# Nanobody design against a RelE family toxin

The target was a RelE family toxin component of a toxin-antitoxin system from Bacteroidales.

Target sequence: MPTLQLTILEEARNFLESLPGQARKKMLHNIWRVTEGEKNSELFKKLEGSEIWEFRAMSGGMAYRLLSFWDKEERSLVVATHGFTKKAQKTPKKEIVRAEAIMRWYYEQKSKNQ

Starting nanobody, numbered sequentially like the target: QVQLQESGGGLVQAGGSLRLSCAASGRPSSVTIMGWFRQAPGKEREFVAAISLIEGTTKYVDSVKGRFTISRDNSKNTVYLEMNSLKPEDTAVYYCGANTNIGPLDKFEGRVNYWGQGTQVTVSS

This is the structural model for those sequences.
């Protein structure tokens, strides 16, 4: 039984579908390990100064990230917002801001679908 | 929240073919795996086939391998079950199932989040 659930939003799904095949398999496997309860900051970690968390994968010398947040209204639900290929040591602020904007949009849609 | 709508069921002679469809709506982009299950009267629901909507990989129960084909059209948020060489023992209500969580395809059977209403397939001898 998974210890958390993941919902992927459209941008996050498009990112996953766009990955090279080996990178996609690695990212999906790492996400699955986290959903089964593995606690490993190399796989899933909170970004400093924000509510945003990132799933992490390495493949073919490239670092991939899928940004997410915990749904504050549902137990053990993580929502993936979008992904990117990491080119710098730290996750760029613009990606965090983008994830926060998607998070706000998510809650707006949720309230409309009461 | 995801809604699933099956179609394509009906009555067919043994040896015949049918194509089932399942369209996802609501939040279809969140669906990662879709598949088919079936339930004959007085029996438990059994897994038939599944497909990853992200990777395109497939899994089948042994009794339908070589006869049934699951496929997807992501642009329509729809999966299909093409059923060939039908036998009377394939008679059942066929249900579409969907999972919105990431996981391996062989674990799909125990992780269905959303179910369709079912469509009847009857194979006459």
């Amino acid at each position: 039984m998974p210890t958390l659930q993941l919902t992927i939003l459209e941008e996050a799904r498009n990112f996953l579908e766009s990955l090279p095949g080996q990178a996609r398999k690695k990212m999906l496997h790492n996400i699955w390990r986290v959903t089964e309860g593995e606690k490993n900051s190399e796989l899933f970690k909170k970004l400093e100064g924000s509510e945003i968390w990132e799933f992490r994968a390495m493949s073919g010398g490239m670092a991939y990230r899928l940004l997410s947040f915990w749904d504050k209204e549902e137990r053990s639900l993580v929502v993936a917002t979008h992904g990117f290929t990491k080119k710098a040591q730290k996750t760029p602020k613009k990606e965090i801001v983008r994830a926060e904007a998607i998070m706000r949009w998510y809650y707006e849609q949720k309230s409309k679908n009461q | 929240q995801v809604q699933l709508q099956e179609s394509g069921g009906g009555l067919v002679q043994a040896g015949g073919s049918l194509r089932l469809s399942c369209a996802a709506s609501g939040r279809p982009s969140s669906v990662t795996i879709m598949g088919w299950f079936r339930q004959a009267p007085g029996k438990e629901r059994e897994f038939v086939a599944a497909i990853s909507l992200i990777e395109g990989t497939t899994k089948y129960v042994d009794s339908v391998k070589g006869r049934f084909t699951i496929s997807r059209d992501n642009s329509k948020n729809t999966v299909y079950l093409e059923m060939n060489s039908l036998k009377p023992e394939d008679t059942a209500v066929y249900y579409c199932g969907a999972n919105t969580n990431i996981g391996p395809l062989d674990k799909f059977e125990g992780r269905v989040n959303y179910w369709g209403q079912g469509t009847q397939v009857t194979v006459s001898s």

All structures and effects described here were computed, and no binding was measured.

## CDR3 and CDR2 against the target's helices

The first design put glutamate in place of the binder's Pro104, a CDR3 residue resting on the target's Trp32. Bearing this substitution, the binder was predicted to bind far less strongly than the starting design, which served as the reference. It had no reliable placement on the target. A flexible, charged side chain was probably a poor substitute for a rigid ring lying against tryptophan.

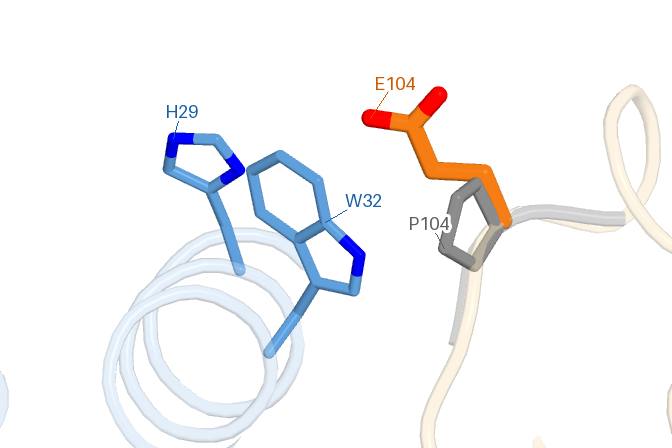
Glutamate in place of Pro104 near the target's His29 and Trp32, with the old side chain gray, the new one orange and target residues blue. Throughout, dashed lines are the polar contacts of just the one model drawn; some don't hold up in repeat predictions, and the text doesn't count them.

The next design combined isoleucine in place of Pro104 with methionine in place of Ile102, which lay against the target's Leu28 and Ile31. Predicted binding worsened sharply, and the pose was again uncertain. Both replacements were hydrophobic, suggesting that shape mattered too, though either could have been responsible.

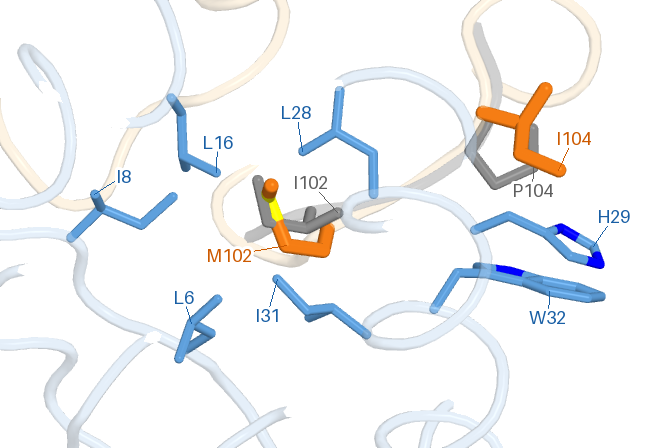
Methionine in place of Ile102 and isoleucine in place of Pro104, near target residues including Leu28, Ile31 and Trp32.

In CDR2, phenylalanine was tried in place of Glu55, which leaned on the target's Arg24 and Leu28. Binding was expected to be weaker than the reference's. No dependable pose emerged. Glutamate can lay its carbons against leucine while keeping its charge near arginine, a combination that phenylalanine lacks.

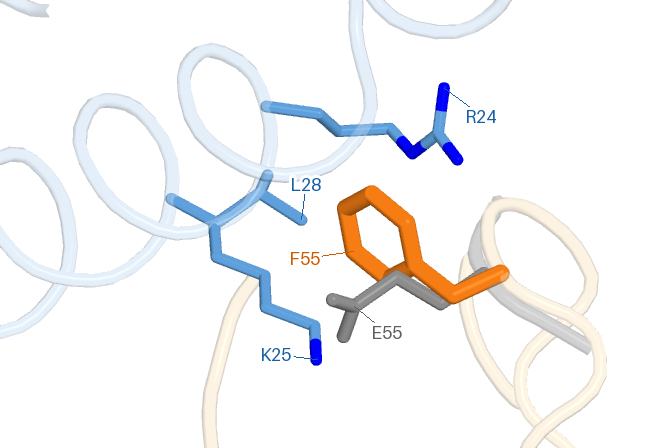
Phenylalanine in place of Glu55, overlaid on the earlier pose beside the target's Arg24, Lys25 and Leu28.

Glycine in place of Ser29 in CDR1 came with serine in place of Ile54 in CDR2. Ser29 had made a backbone hydrogen bond to the target's Arg13, and Ile54 had nestled among the target's Leu16, Arg24 and Leu28. Modelled binding got much worse, with no trustworthy pose. Serine may have left a hydrophobic patch uncovered, or glycine may have loosened CDR1.

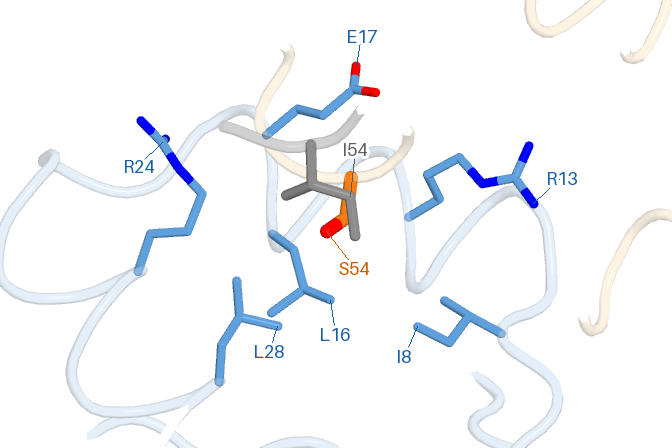
Serine in place of Ile54, among target residues including Leu16, Arg24 and Leu28.

## The rim of the interface

Valine in place of Pro28, which grazed the target's Arg13, was paired with arginine in place of Asn101, which hydrogen-bonded to the backbone of the target's Leu6. The binder was predicted to bind with about unchanged strength, and the reference was kept. Val28 still grazed Arg13, while Arg101 only brushed the target's Gln5 and Glu36. The asparagine's hydrogen bond seemed dispensable in this pairing.

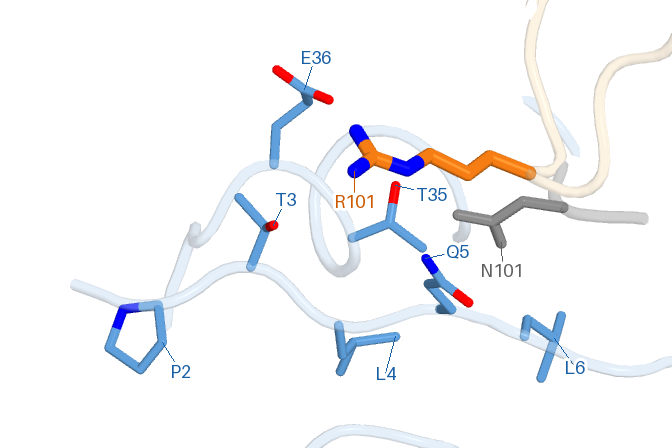
Arginine in place of Asn101, near the target's Gln5, Leu6 and Glu36.

Within CDR3, methionine went in place of Gly103, which skimmed the target's Trp32, and arginine in place of Lys107, which had no lasting target contact. Predicted binding improved greatly, and this design became the reference. Met103 remained marginal, but Arg107 settled against Trp32, and the binder's Ile54 gained contact with the target's Arg13. Arginine's flat, charged end stacks well on aromatic rings, a plausible explanation, although neither change was tested alone.

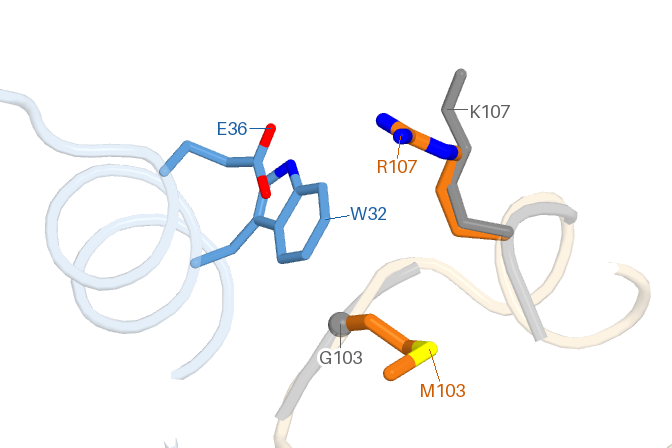
Methionine in place of Gly103 and arginine in place of Lys107, beside the target's Trp32 and Glu36.

Next came tyrosine in place of Ile54 and aspartate in place of Arg111. The isoleucine had touched the target's Arg13, Leu16, Arg24 and Leu28, and the arginine had formed a salt bridge with the target's Glu36. Binding was expected to be far weaker than the reference's. Tyr54 reached further, to the target's Ile8 and Glu17, but Asp111 made no lasting contact, and the binder's Val31 lost its backbone hydrogen bond to Arg13. The wider reach apparently could not offset these losses.

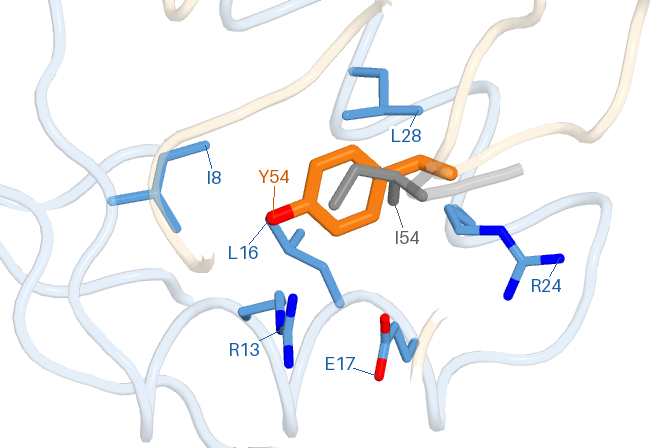
Tyrosine in place of Ile54, among target residues including Ile8, Arg13, Glu17 and Arg24.

Another design put glycine in place of both Ser30, which lightly touched the target's Thr7, Ile8 and Arg13, and Pro104, on the target's Trp32. Computed binding got much worse, and the binder could not be placed with confidence. Glycine offers little contact surface and may have made either loop too flexible.

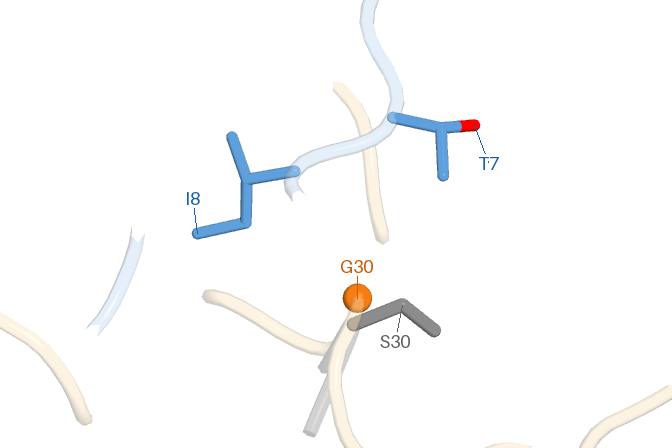
Glycine in place of Ser30, overlaid on the earlier pose near the target's Thr7 and Ile8.

Aspartate in place of Glu55, beside the target's Arg24 and Leu28, was combined with histidine in place of Arg107, on the target's Trp32. The binder was predicted to bind far less strongly. Asp55 kept Arg24 but no longer reached Leu28, while His107 still met Trp32. The shorter acid and the loss of arginine's dependable positive charge could each have contributed.

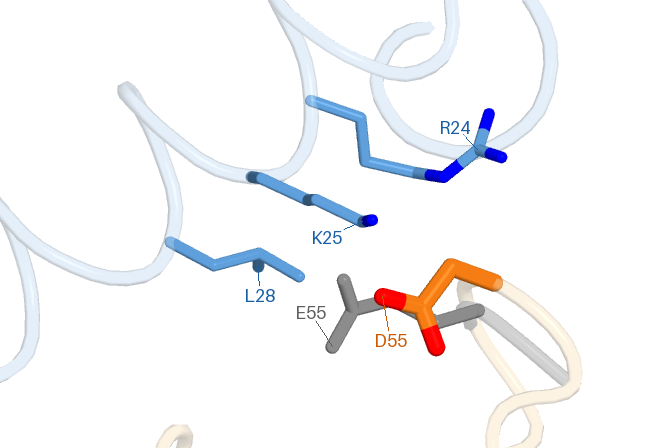
Aspartate in place of Glu55, near the target's Arg24, Lys25 and Leu28.

## CDR1, CDR2 and their neighbors

Isoleucine was tried alone in place of the binder's Thr32, which sat against the target's Ile8. Predicted binding worsened. That contact survived, but the binder's Asn101 lost its hydrogen bond to the target's Leu6, and Ile102 lost touch with the same residue. The added bulk may have nudged CDR3 off the target's strand.

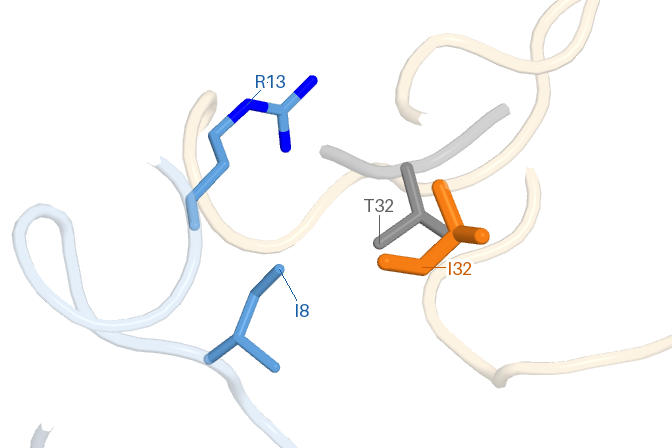
Isoleucine in place of Thr32, beside the target's Ile8 and Arg13.

Tryptophan in place of Leu53 accompanied leucine in place of Met103. The old residues had only brushed the target, the first at Arg13 and Glu17 and the second at Trp32. Binding was expected to be far weaker than the reference's. Both replacements stayed peripheral. The binder's Ile54 lost contact with Arg13, but new backbone hydrogen bonds appeared elsewhere, so the contacts did not explain so large a drop.

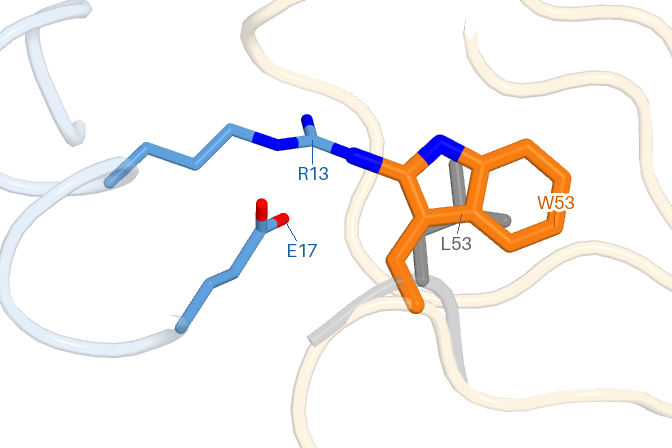
Tryptophan in place of Leu53, near the target's Arg13 and Glu17.

Aspartate then went in place of Ser30, which grazed the target's Thr7, Ile8 and Arg13, and tyrosine in place of Arg107, on the target's Trp32. Modelled binding got much worse. Both new residues kept those contacts, but the binder's Asn101 let go of the target's Gln5 and Leu6. As with histidine, an aromatic ring at 107 may have been no match for arginine, though the aspartate could also have been responsible.

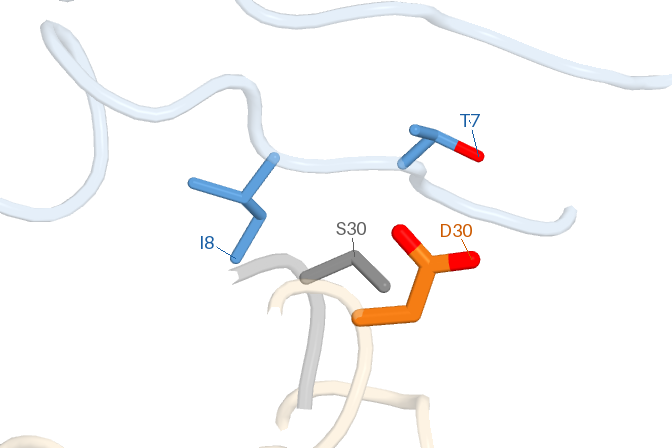
Aspartate in place of Ser30, near the target's Thr7 and Ile8.

Tyrosine in place of Ile54 was next paired with alanine in place of Glu55, altering two residues that shared the target's Arg24 and Leu28. The binder was predicted to bind far less strongly. It adopted a different pose, with Tyr54 on Leu28 and Ala55 on the target's Trp32. The original pair had probably helped to fix its orientation.

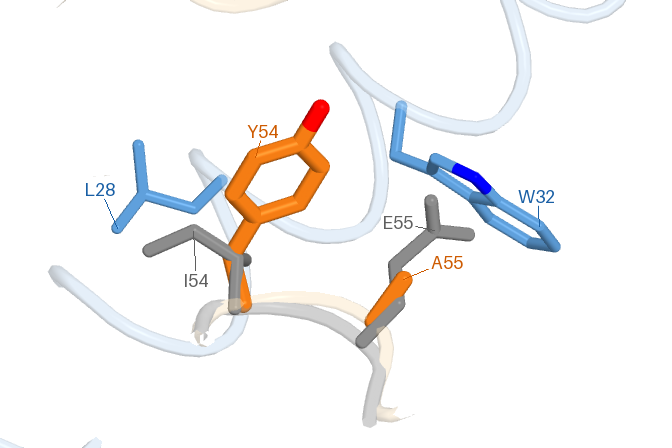
Tyrosine in place of Ile54 and alanine in place of Glu55 near the target's Leu28 and Trp32, with the old binder overlaid on the new pose.

## The loops along the target's strand and helices

Threonine was introduced in place of Asn99, a CDR3 residue without lasting target contact. Predicted binding improved, and this design became the reference. Thr99 also stayed clear of the target, but the binder's Leu53 gained a backbone hydrogen bond to the target's Arg13. The effect was presumably indirect, through loop shape.

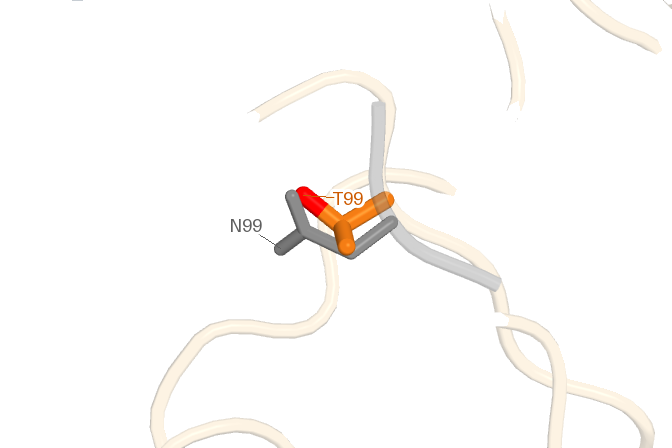
Threonine in place of Asn99, with no target residue close enough to be drawn.

Isoleucine in place of Thr32, against the target's Ile8, was repeated in this background. Binding was expected to be weaker than the reference's. Ile32 kept its contact, but the binder's hydrogen bonds from Leu53 to the target's Arg13 and from Asn101 to the target's Leu6 disappeared. Again, the larger side chain seemed to disturb neighboring loops.

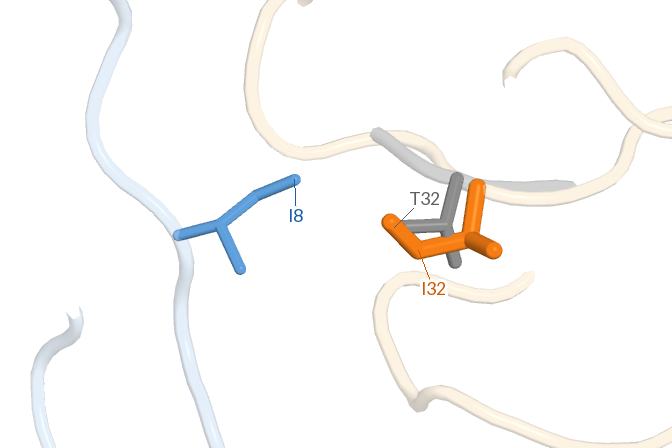
Isoleucine in place of Thr32, beside the target's Ile8.

Arginine in place of Glu109 came with glutamine in place of Asn113, at CDR3 positions that made no persistent target contact. Computed binding got better, and both changes entered the reference. Neither new residue engaged the target steadily, but the binder's Ser30 and Thr100 gained hydrogen bonds to the backbone of the target's Ile8 and Leu6, respectively. One or both changes may have helped seat the loops along the strand.

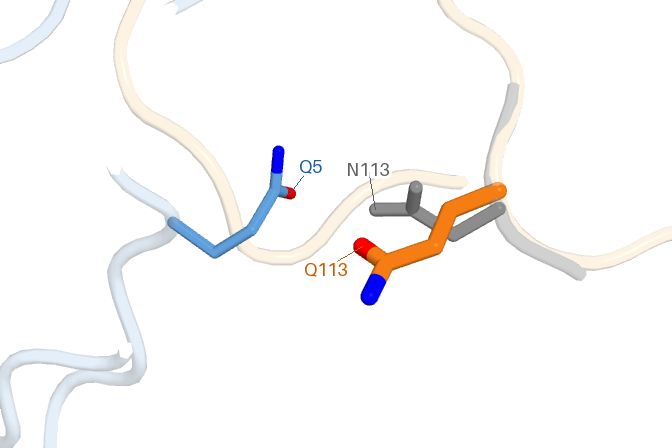
Glutamine in place of Asn113, near the target's Gln5.

Glutamate in place of Leu53 was combined with threonine in place of Asn101. Leu53 had made the backbone hydrogen bond to the target's Arg13, while Asn101 had hydrogen-bonded to the target's Gln5 and Leu6. The binder was predicted to bind far less strongly. In a different pose, Glu53 had no lasting contact and Thr101 touched Gln5 and Leu6 without hydrogen bonds. Since arginine had been tolerated at 101 earlier, the acid at 53 was a plausible but unproven cause.

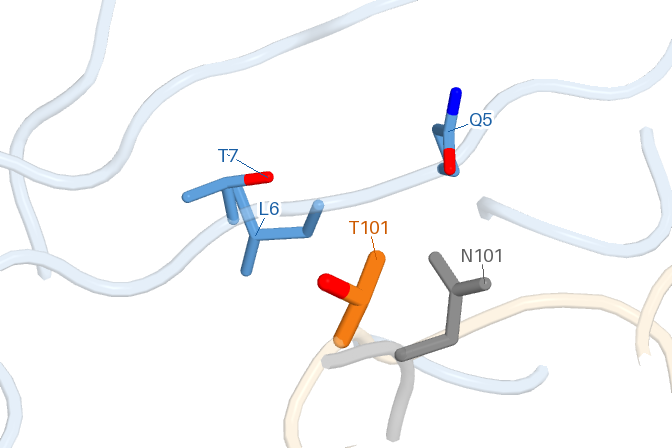
Threonine in place of Asn101, beside the target's Gln5, Leu6 and Thr7.

Phenylalanine in place of Glu55, beside the target's Arg24 and Leu28, was also revisited. Predicted binding worsened sharply. The pose shifted, with Phe55 against the target's Leu28, His29 and Trp32, and CDR1 lost its hydrogen bonds to the target's Ile8 and Arg13. The ring seemed to draw the binder toward another hydrophobic surface at CDR1's expense.

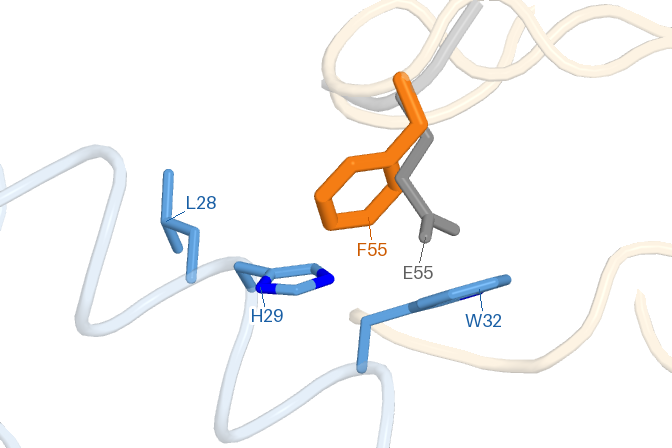
Phenylalanine in place of Glu55 near the target's Leu28, His29 and Trp32, with the old binder overlaid on the new pose.

Aspartate in place of Leu53, the backbone partner of the target's Arg13, was paired with tyrosine in place of Ile102, which lay against the target's Leu6, Leu28 and Ile31. Binding was expected to be far weaker than the reference's. Asp53 formed a salt bridge with Arg13 but sat near the target's like-charged Glu17. Tyr102 exchanged Ile31 for the target's Ile8, and the binder's Ser30, Thr32 and Thr100 lost their holds on the strand. Repulsion, crowding or both probably outweighed the salt bridge.

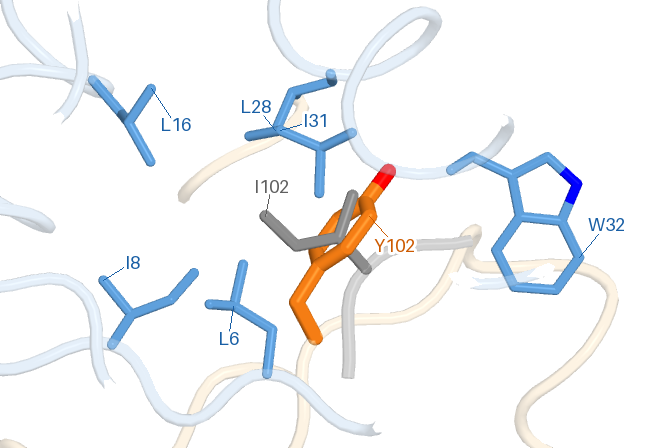
Tyrosine in place of Ile102, among target residues including Leu6, Ile8, Leu28 and Ile31.

## The whole interface

The best design carried Thr99, Met103, Arg107, Arg109 and Gln113, all in CDR3. It had a confidently modelled interface and was predicted to bind far more strongly than the starting design.

Final sequence: QVQLQESGGGLVQAGGSLRLSCAASGRPSSVTIMGWFRQAPGKEREFVAAISLIEGTTKYVDSVKGRFTISRDNSKNTVYLEMNSLKPEDTAVYYCGATTNIMPLDRFRGRVQYWGQGTQVTVSS

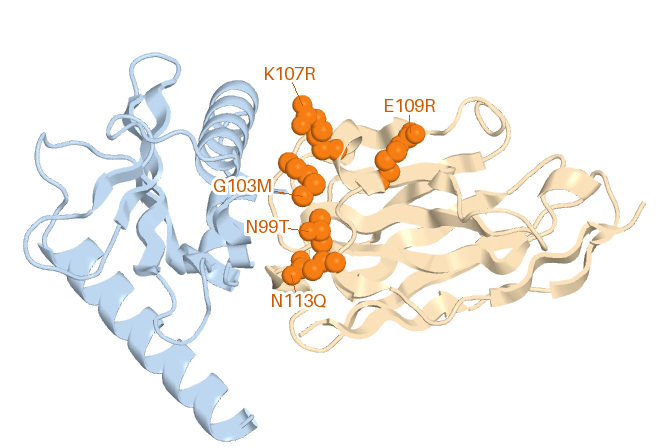
The final complex, with the target pale blue, the binder pale orange and side chains that differ from the start as orange spheres.

The predictions favored compact hydrophobic side chains at the binder's Ile54 and Ile102, covering the target's Leu6, Leu16, Leu28 and Ile31. They favored proline at 104 and arginine at 107 against the target's Trp32, a long acid at 55 beside its Arg24 and Leu28, and arginine at 111 opposite its Glu36. The binder's Ser29, Val31 and Leu53 held the target's Arg13 through backbone hydrogen bonds, while Ser30, Thr100 and Asn101 bonded to the target's strand, with the small Thr32 alongside. Changes away from the contact surface also helped, apparently by positioning these loops.

The predictions disfavored glutamate at 104, phenylalanine at 55 and isoleucine at 32. With less certainty, because the changes came in pairs, they also argued against acids at 53 and 111, glycine at 29, 30 or 104, and aromatic rings at 53, 54, 102 and 107.